# Editing a nanobody against a bacterial DNA polymerase beta domain protein

The target is a DNA polymerase beta domain protein region from bacteria.

Target sequence: MLHEKLLGSVKILSVDYDALINKLKEISFFIKEKNSKVIKIMLFGSFARGDYTPESDVDIMIIVKNSEKPFLFRADEFLDYFKEVPFDVNIIVYTKDEIEKMEKDNNIFIKEVLSYAVELG

Starting nanobody, numbered sequentially rather than by an antibody scheme: EVQLVESGGGLVQPGRSLTLSCAASGFTSRDPDMGWYRQAPGKQRELVAAIEDDLADYADSVKGRFTISRDNAKNSIYLQMNSLRPEDTALYYCAATDTQDFPYLPYWGQGTQVTVSS

All structures and binding outcomes here are computed predictions, with nothing measured at the bench.

## Glu52Ile/Thr97Arg

Glu52Ile/Thr97Arg ranks lower than the starting design, which remains the incumbent. In CDR2, Glu52 hydrogen-bonds to the backbone of target Phe71 and forms a salt bridge with target Arg74. Isoleucine can do neither, while Arg97 puts a charge near the target's hydrophobic Phe71 and Leu72. Either could hurt, but the variant cannot be placed reliably.

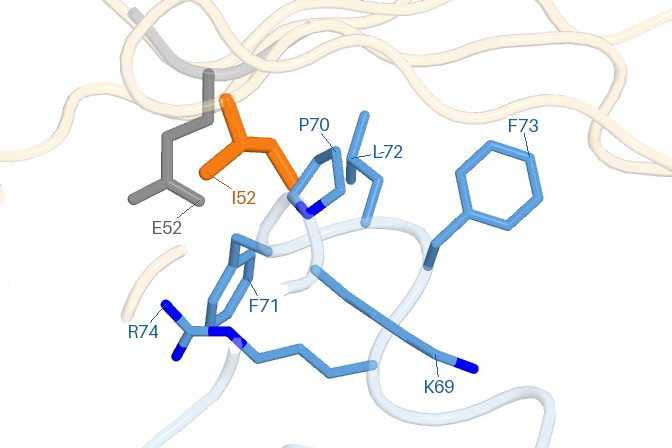
Glu52Ile overlaid on the earlier pose near target Phe71 and Arg74, with the old side chain gray, the new one orange and target residues blue. Only one of the repeated predictions is pictured each time, with dashes for its possible hydrogen bonds; the text goes by what most predictions agree on, which may be fewer bonds.

## Ala56Asp/Phe102Tyr/Pro103Leu

Ala56Asp/Phe102Tyr/Pro103Leu ranks about level with the incumbent and is not kept. The binder's Phe102 and Pro103 both rest on target Phe109. After the edits, Tyr102 lies against target Phe71 and Tyr94, Leu103 has no consistent partner, and position 56 stays peripheral. One aromatic contact seems to be traded for another.

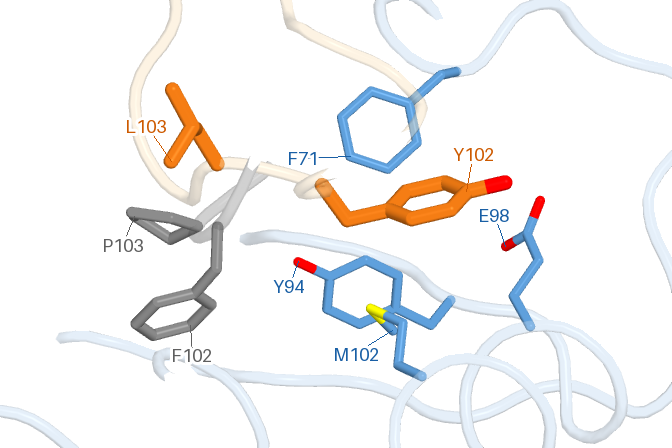
Phe102Tyr/Pro103Leu near target Phe71 and Tyr94, with the old binder superposed on the new pose.

## Thr99Ile/Pro103Gln

With Thr99Ile/Pro103Gln the modelled interaction gets stronger, giving a new incumbent. Thr99 has no stable contact, whereas isoleucine reaches target Phe71, Tyr94 and Glu98. The binder's Thr97 also settles against target Phe71, and its Tyr104 against target Asn90. Since Gln103 gives up proline's contact with target Phe109, the added hydrophobic packing at 99 is the likelier benefit.

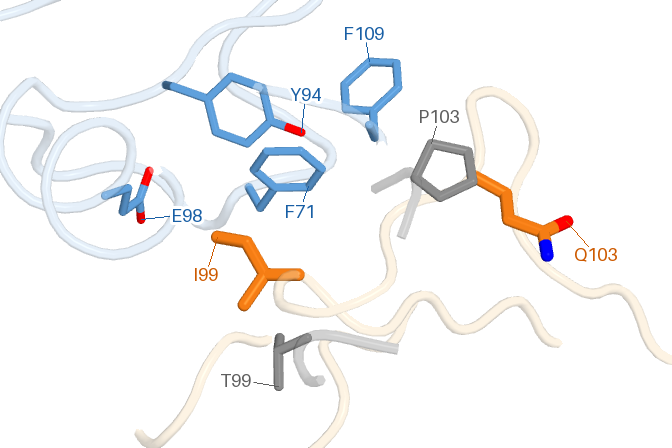
Thr99Ile/Pro103Gln with target Phe71, Tyr94, Glu98 and Phe109.

## Glu52Gln/Thr97Val/Tyr104Leu

Glu52Gln/Thr97Val/Tyr104Leu is favored by the calculation and carried forward. Gln52 retains the bond to the target's Phe71 backbone and hydrogen-bonds to its Arg74 and Glu98. The amide sacrifices a salt bridge but probably relieves repulsion from Glu98.

Val97 offers target Phe71 and Leu72 a methyl in place of a hydroxyl, and Leu104 exchanges tyrosine's contact with target Asn90 for Phe44, Asp59 and Ile92. Any of these edits could contribute.

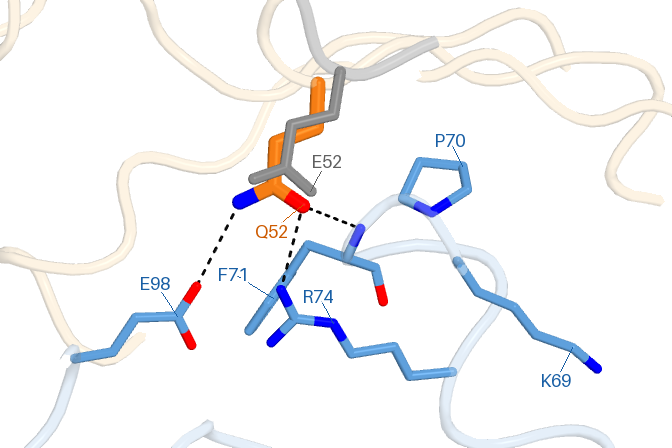
Glu52Gln among target Pro70, Phe71, Arg74 and Glu98.

## Ala50Phe/Leu55Tyr

Ala50Phe/Leu55Tyr is inferior by the score and is dropped. Phe50 keeps target Leu72 and Phe73 but loses Pro70, and Tyr55 leaves leucine's place along target Glu68, Lys69 and Pro70. The nanobody shifts: its Gln52 loses the bond to target Phe71, while framework Gln44 finds the target backbone at Phe82, Phe87 and Val89. The rings may be too bulky for the original fit.

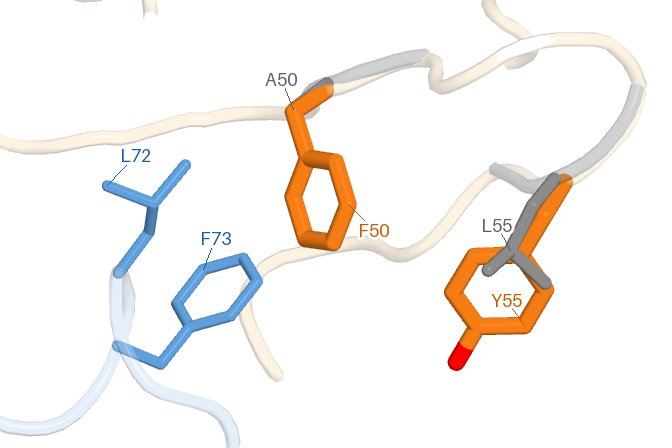
Ala50Phe/Leu55Tyr with target Leu72 and Phe73, the old binder superposed on the new pose.

## Asp57Val/Phe102Met

Asp57Val/Phe102Met ranks far lower, so the incumbent stands. There, Asp57 lies on target Pro70 and Phe73, and Phe102 now occupies a hydrophobic patch that includes target Phe44, Tyr94, Phe109 and Val113. The variant has no dependable pose, so its contacts cannot tell us which edit does the damage.

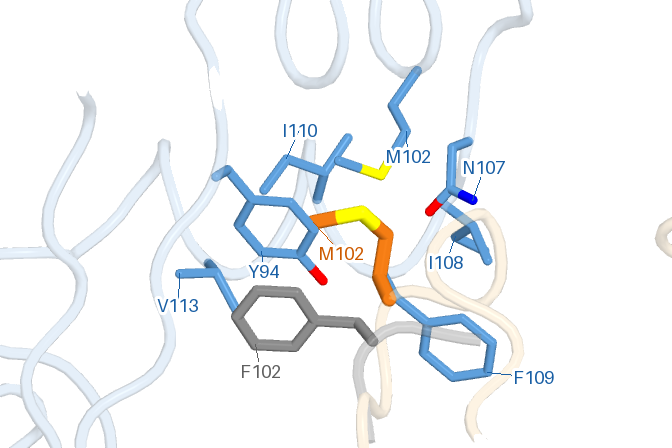
Phe102Met overlaid on the earlier pose near target Tyr94, Phe109 and Val113.

## Gln100Tyr/Phe102Ile

Gln100Tyr/Phe102Ile is superior by the score and becomes the incumbent. Position 100 keeps its backbone hydrogen bond to target Asn107, and the new ring adds packing against target Glu98, Lys101 and Met102. Ile102 retains only Phe109 of the target patch that phenylalanine covers. The tyrosine plausibly outweighs that loss, and an aromatic ring at 102 is evidently dispensable.

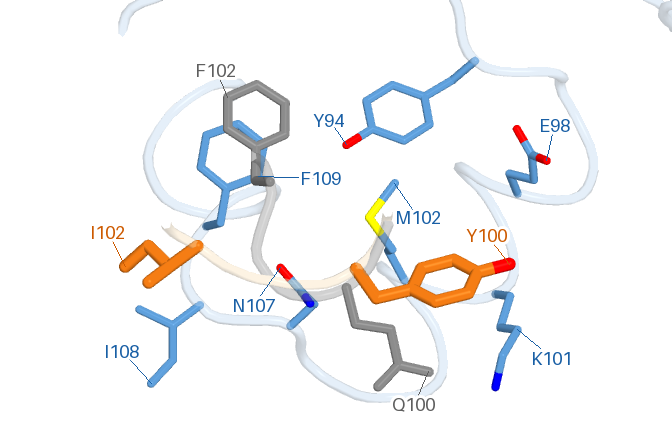
Gln100Tyr/Phe102Ile with target Glu98, Lys101, Met102, Asn107 and Phe109.

## Met34Asp/Tyr100Ile

Met34Asp/Tyr100Ile makes the modelled interaction much weaker and is discarded. Ile100 preserves the backbone bond to target Asn107 but loses the ring's packing. Binder position 34 only grazes target Leu72 before and after. It usually points into a nanobody's core, however, so a charge there may carry a cost that interface contacts do not show.

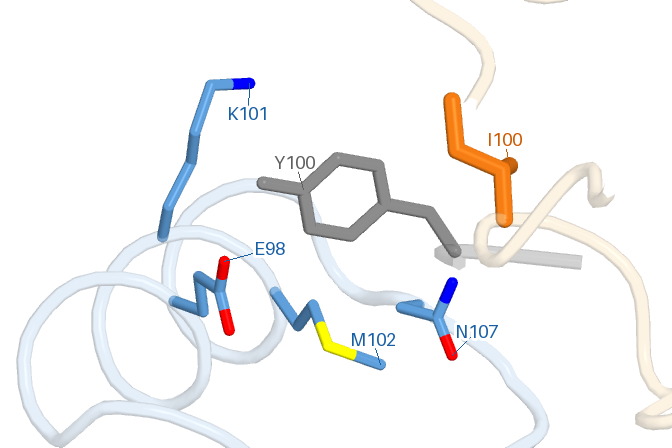
Tyr100Ile beside target Glu98, Lys101, Met102 and Asn107.

## Asp33Tyr/Ala50His/Ala56Tyr

Asp33Tyr/Ala50His/Ala56Tyr is heavily disfavored by the calculation and goes no further. In the incumbent, Asp33 touches target Phe71, and Ala50 sits against target Pro70, Leu72 and Phe73. Every edit adds bulk, and no reliable pose emerges. Crowding at 50 would fit the earlier phenylalanine result, though neither variant isolates it.

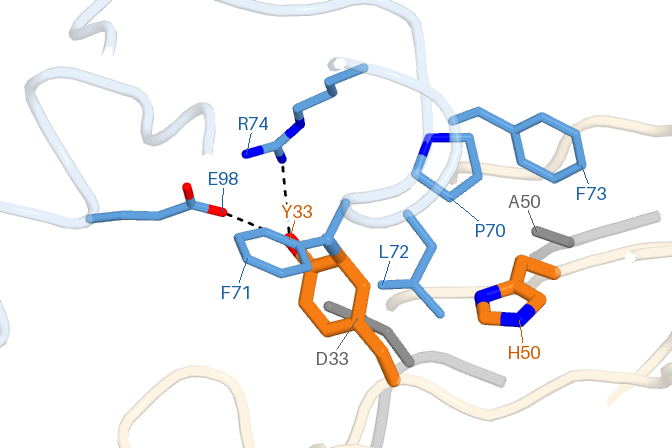
Asp33Tyr/Ala50His with target Pro70, Phe71, Leu72 and Phe73.

## Ala59Gly/Tyr100Met

Ala59Gly/Tyr100Met ranks lower, leaving the incumbent in place. The binder's Met100 still reaches target Met102 and keeps the backbone bond to Asn107, but misses Glu98 and Lys101. A flat ring seems to cover those long target side chains better. Binder position 59 only brushes target Phe73 either way, although glycine could loosen the backbone.

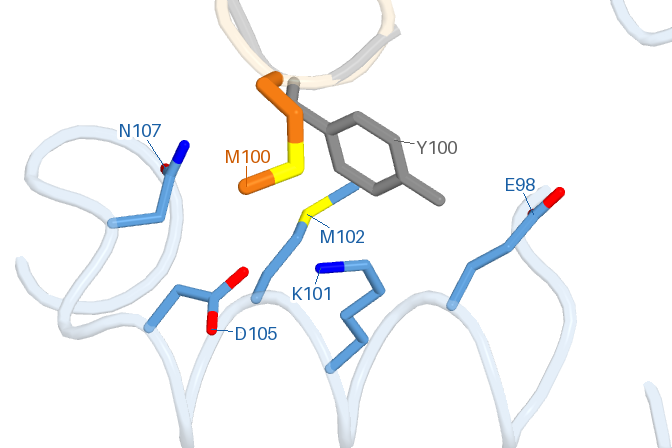
Tyr100Met beside target Glu98, Lys101, Met102 and Asn107.

## Asp33Val/Asp57Tyr

Asp33Val/Asp57Tyr strengthens the modelled interaction, and both edits are kept. Val33 holds on to target Phe71 and adds Leu72. Tyr57 replaces a salt bridge to target Lys69 with packing on that residue, while staying against Pro70 and Phe73. Nearby, binder Leu55 regains target Lys69 and Pro70. Removing carboxylates from this largely nonpolar surface probably makes it cheaper to bury.

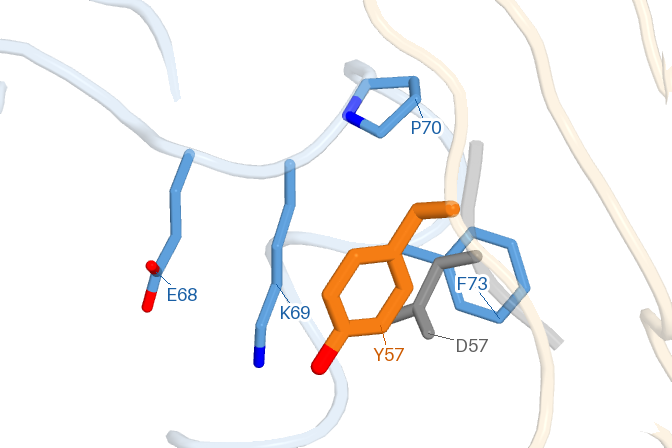
Asp57Tyr with target Glu68, Lys69, Pro70 and Phe73.

## Ala56Thr/Ile102Asn/Gln103Pro

Ala56Thr/Ile102Asn/Gln103Pro ranks higher and takes over as incumbent. Asn102 lets go of target Phe109, but Pro103, replacing an unengaged glutamine, nestles among target Phe71, Ile92, Tyr94 and Phe109. Binder Leu104 picks up target Phe44, and Thr56 stays at the margin. The starting design's Pro103 reaches only Phe109, so proline's value here appears to depend on the surrounding loop.

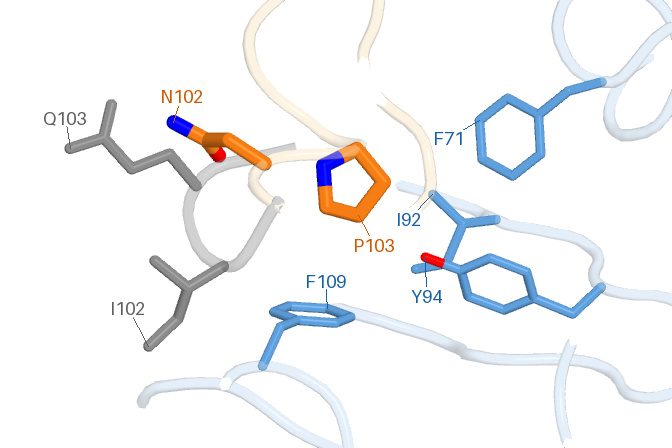
Ile102Asn/Gln103Pro near target Phe71, Ile92, Tyr94 and Phe109, with the old binder superposed on the new pose.

## Ala50Asp/Tyr57Val/Asp101Tyr

Ala50Asp/Tyr57Val/Asp101Tyr is far inferior by the score and is set aside. Target Leu72 loses contact with binder positions 33, 47 and 50, though it gains framework Tyr37. Val57 falls short of target Lys69, and Tyr101 merely skims the target. A charge at 50 against hydrophobic residues is a likely culprit, but Val57 also features in an earlier large loss.

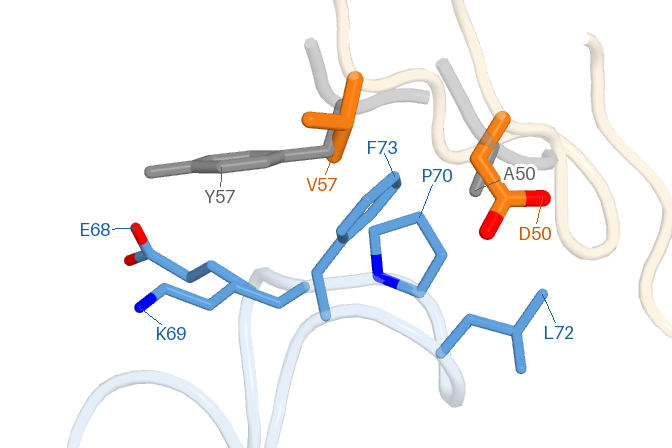
Ala50Asp/Tyr57Val with target Lys69, Pro70, Leu72 and Phe73.

## Gln52Asp/Tyr57Met/Pro103Met

With Gln52Asp/Tyr57Met/Pro103Met the modelled interaction gets much weaker, and the incumbent holds. The shorter Asp52 still touches target Pro70 but makes none of glutamine's hydrogen bonds. Met103 only grazes target Ile92, vacating proline's aromatic surroundings. Met57 keeps tyrosine's partners, which points toward 52 and 103 as the trouble.

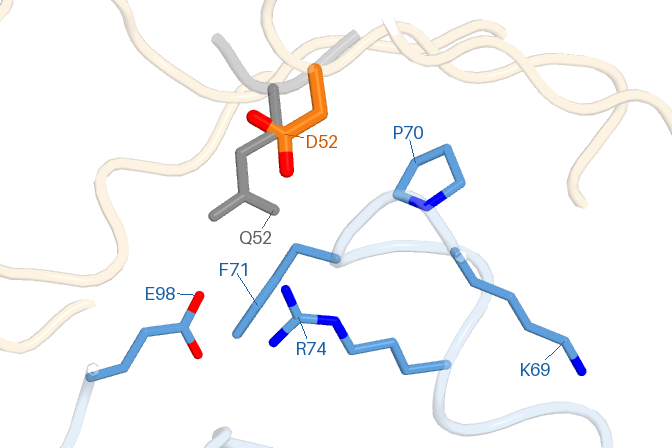
Gln52Asp among target Pro70, Phe71, Arg74 and Glu98.

## Tyr57Asp/Ile99Pro/Pro106Leu

Tyr57Asp/Ile99Pro/Pro106Leu leaves the ranking essentially unchanged and is not adopted. Pro99 keeps target Phe71 and a backbone hydrogen bond to Tyr94, but loses isoleucine's packing on Tyr94 and Glu98. Asp57 loses target Lys69, and binder Gln52 no longer bonds to target Arg74 or Glu98.

In return, binder Tyr100 hydrogen-bonds to target Glu98, and Leu106 brushes target Leu72. The contacts do not readily explain why the losses cost so little.

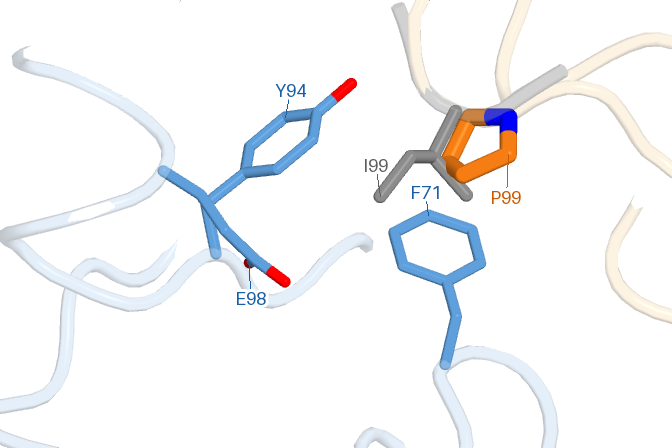
Ile99Pro beside target Phe71, Tyr94 and Glu98.

## Gln52Trp/Leu55Phe/Thr56Leu

Gln52Trp/Leu55Phe/Thr56Leu ranks far lower and is rejected. Tryptophan is unlikely to reproduce glutamine's hydrogen bonds, and phenylalanine adds bulk where Leu55 follows target Glu68 through Pro70. Overcrowding of CDR2 is a reasonable guess, with no trustworthy pose to confirm it.

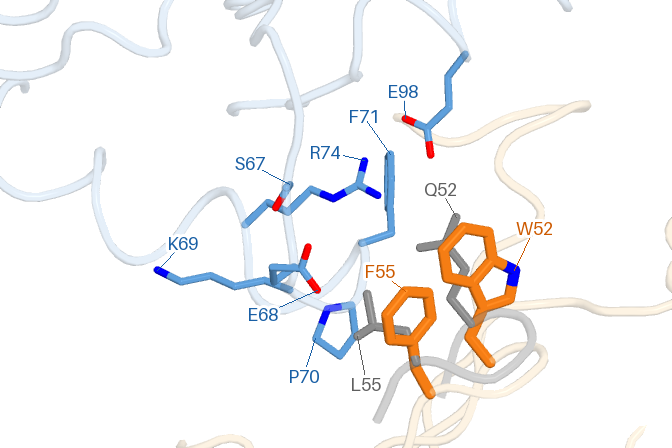
Gln52Trp/Leu55Phe with target Glu68, Lys69, Pro70, Phe71 and Arg74.

## The resulting design and what the target favors

The best design is the incumbent established by Ala56Thr/Ile102Asn/Gln103Pro. It ranks far higher than the start, with a confidently predicted interface, and its net edits are Asp33Val/Glu52Gln/Ala56Thr/Asp57Tyr/Thr97Val/Thr99Ile/Gln100Tyr/Phe102Asn/Tyr104Leu.

Final sequence: EVQLVESGGGLVQPGRSLTLSCAASGFTSRDPVMGWYRQAPGKQRELVAAIQDDLTYYADSVKGRFTISRDNAKNSIYLQMNSLRPEDTALYYCAAVDIYDNPLLPYWGQGTQVTVSS

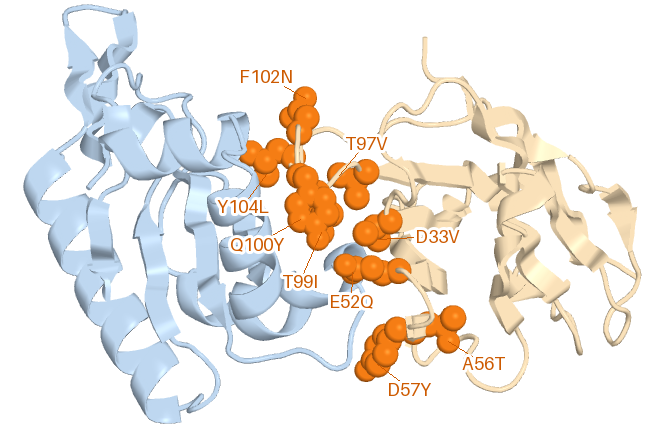
The final complex, with the target pale blue, the binder pale orange and side chains that differ from the start as orange spheres.

The predictions favor a close, mostly nonpolar cover over the target's Pro70 to Phe73, supplied by the binder's Val33, Leu47, Val97 and a small Ala50. Binder Leu55 and Tyr57 extend that cover to target Lys69, although aspartate at 57 can be tolerated. At binder position 52 they favor a neutral amide long enough to hydrogen-bond to the target's Phe71 backbone.

In CDR3, the calculation prefers a compact hydrophobic residue at 99 and an aromatic ring at 100, lying across target Glu98, Lys101 and Met102. The binder's Pro103 and Leu104 together cover the target's hydrophobic patch around Phe44, Ile92, Tyr94 and Phe109, and with them in place position 102 can be polar.

The predictions argue against bulk or charge at binder position 50, a shorter or hydrophobic residue at 52, aromatic rings at 55, valine at 57, aspartate at 34 and aliphatic replacements for Tyr100. Because every variant combines edits, each of these preferences is an inference.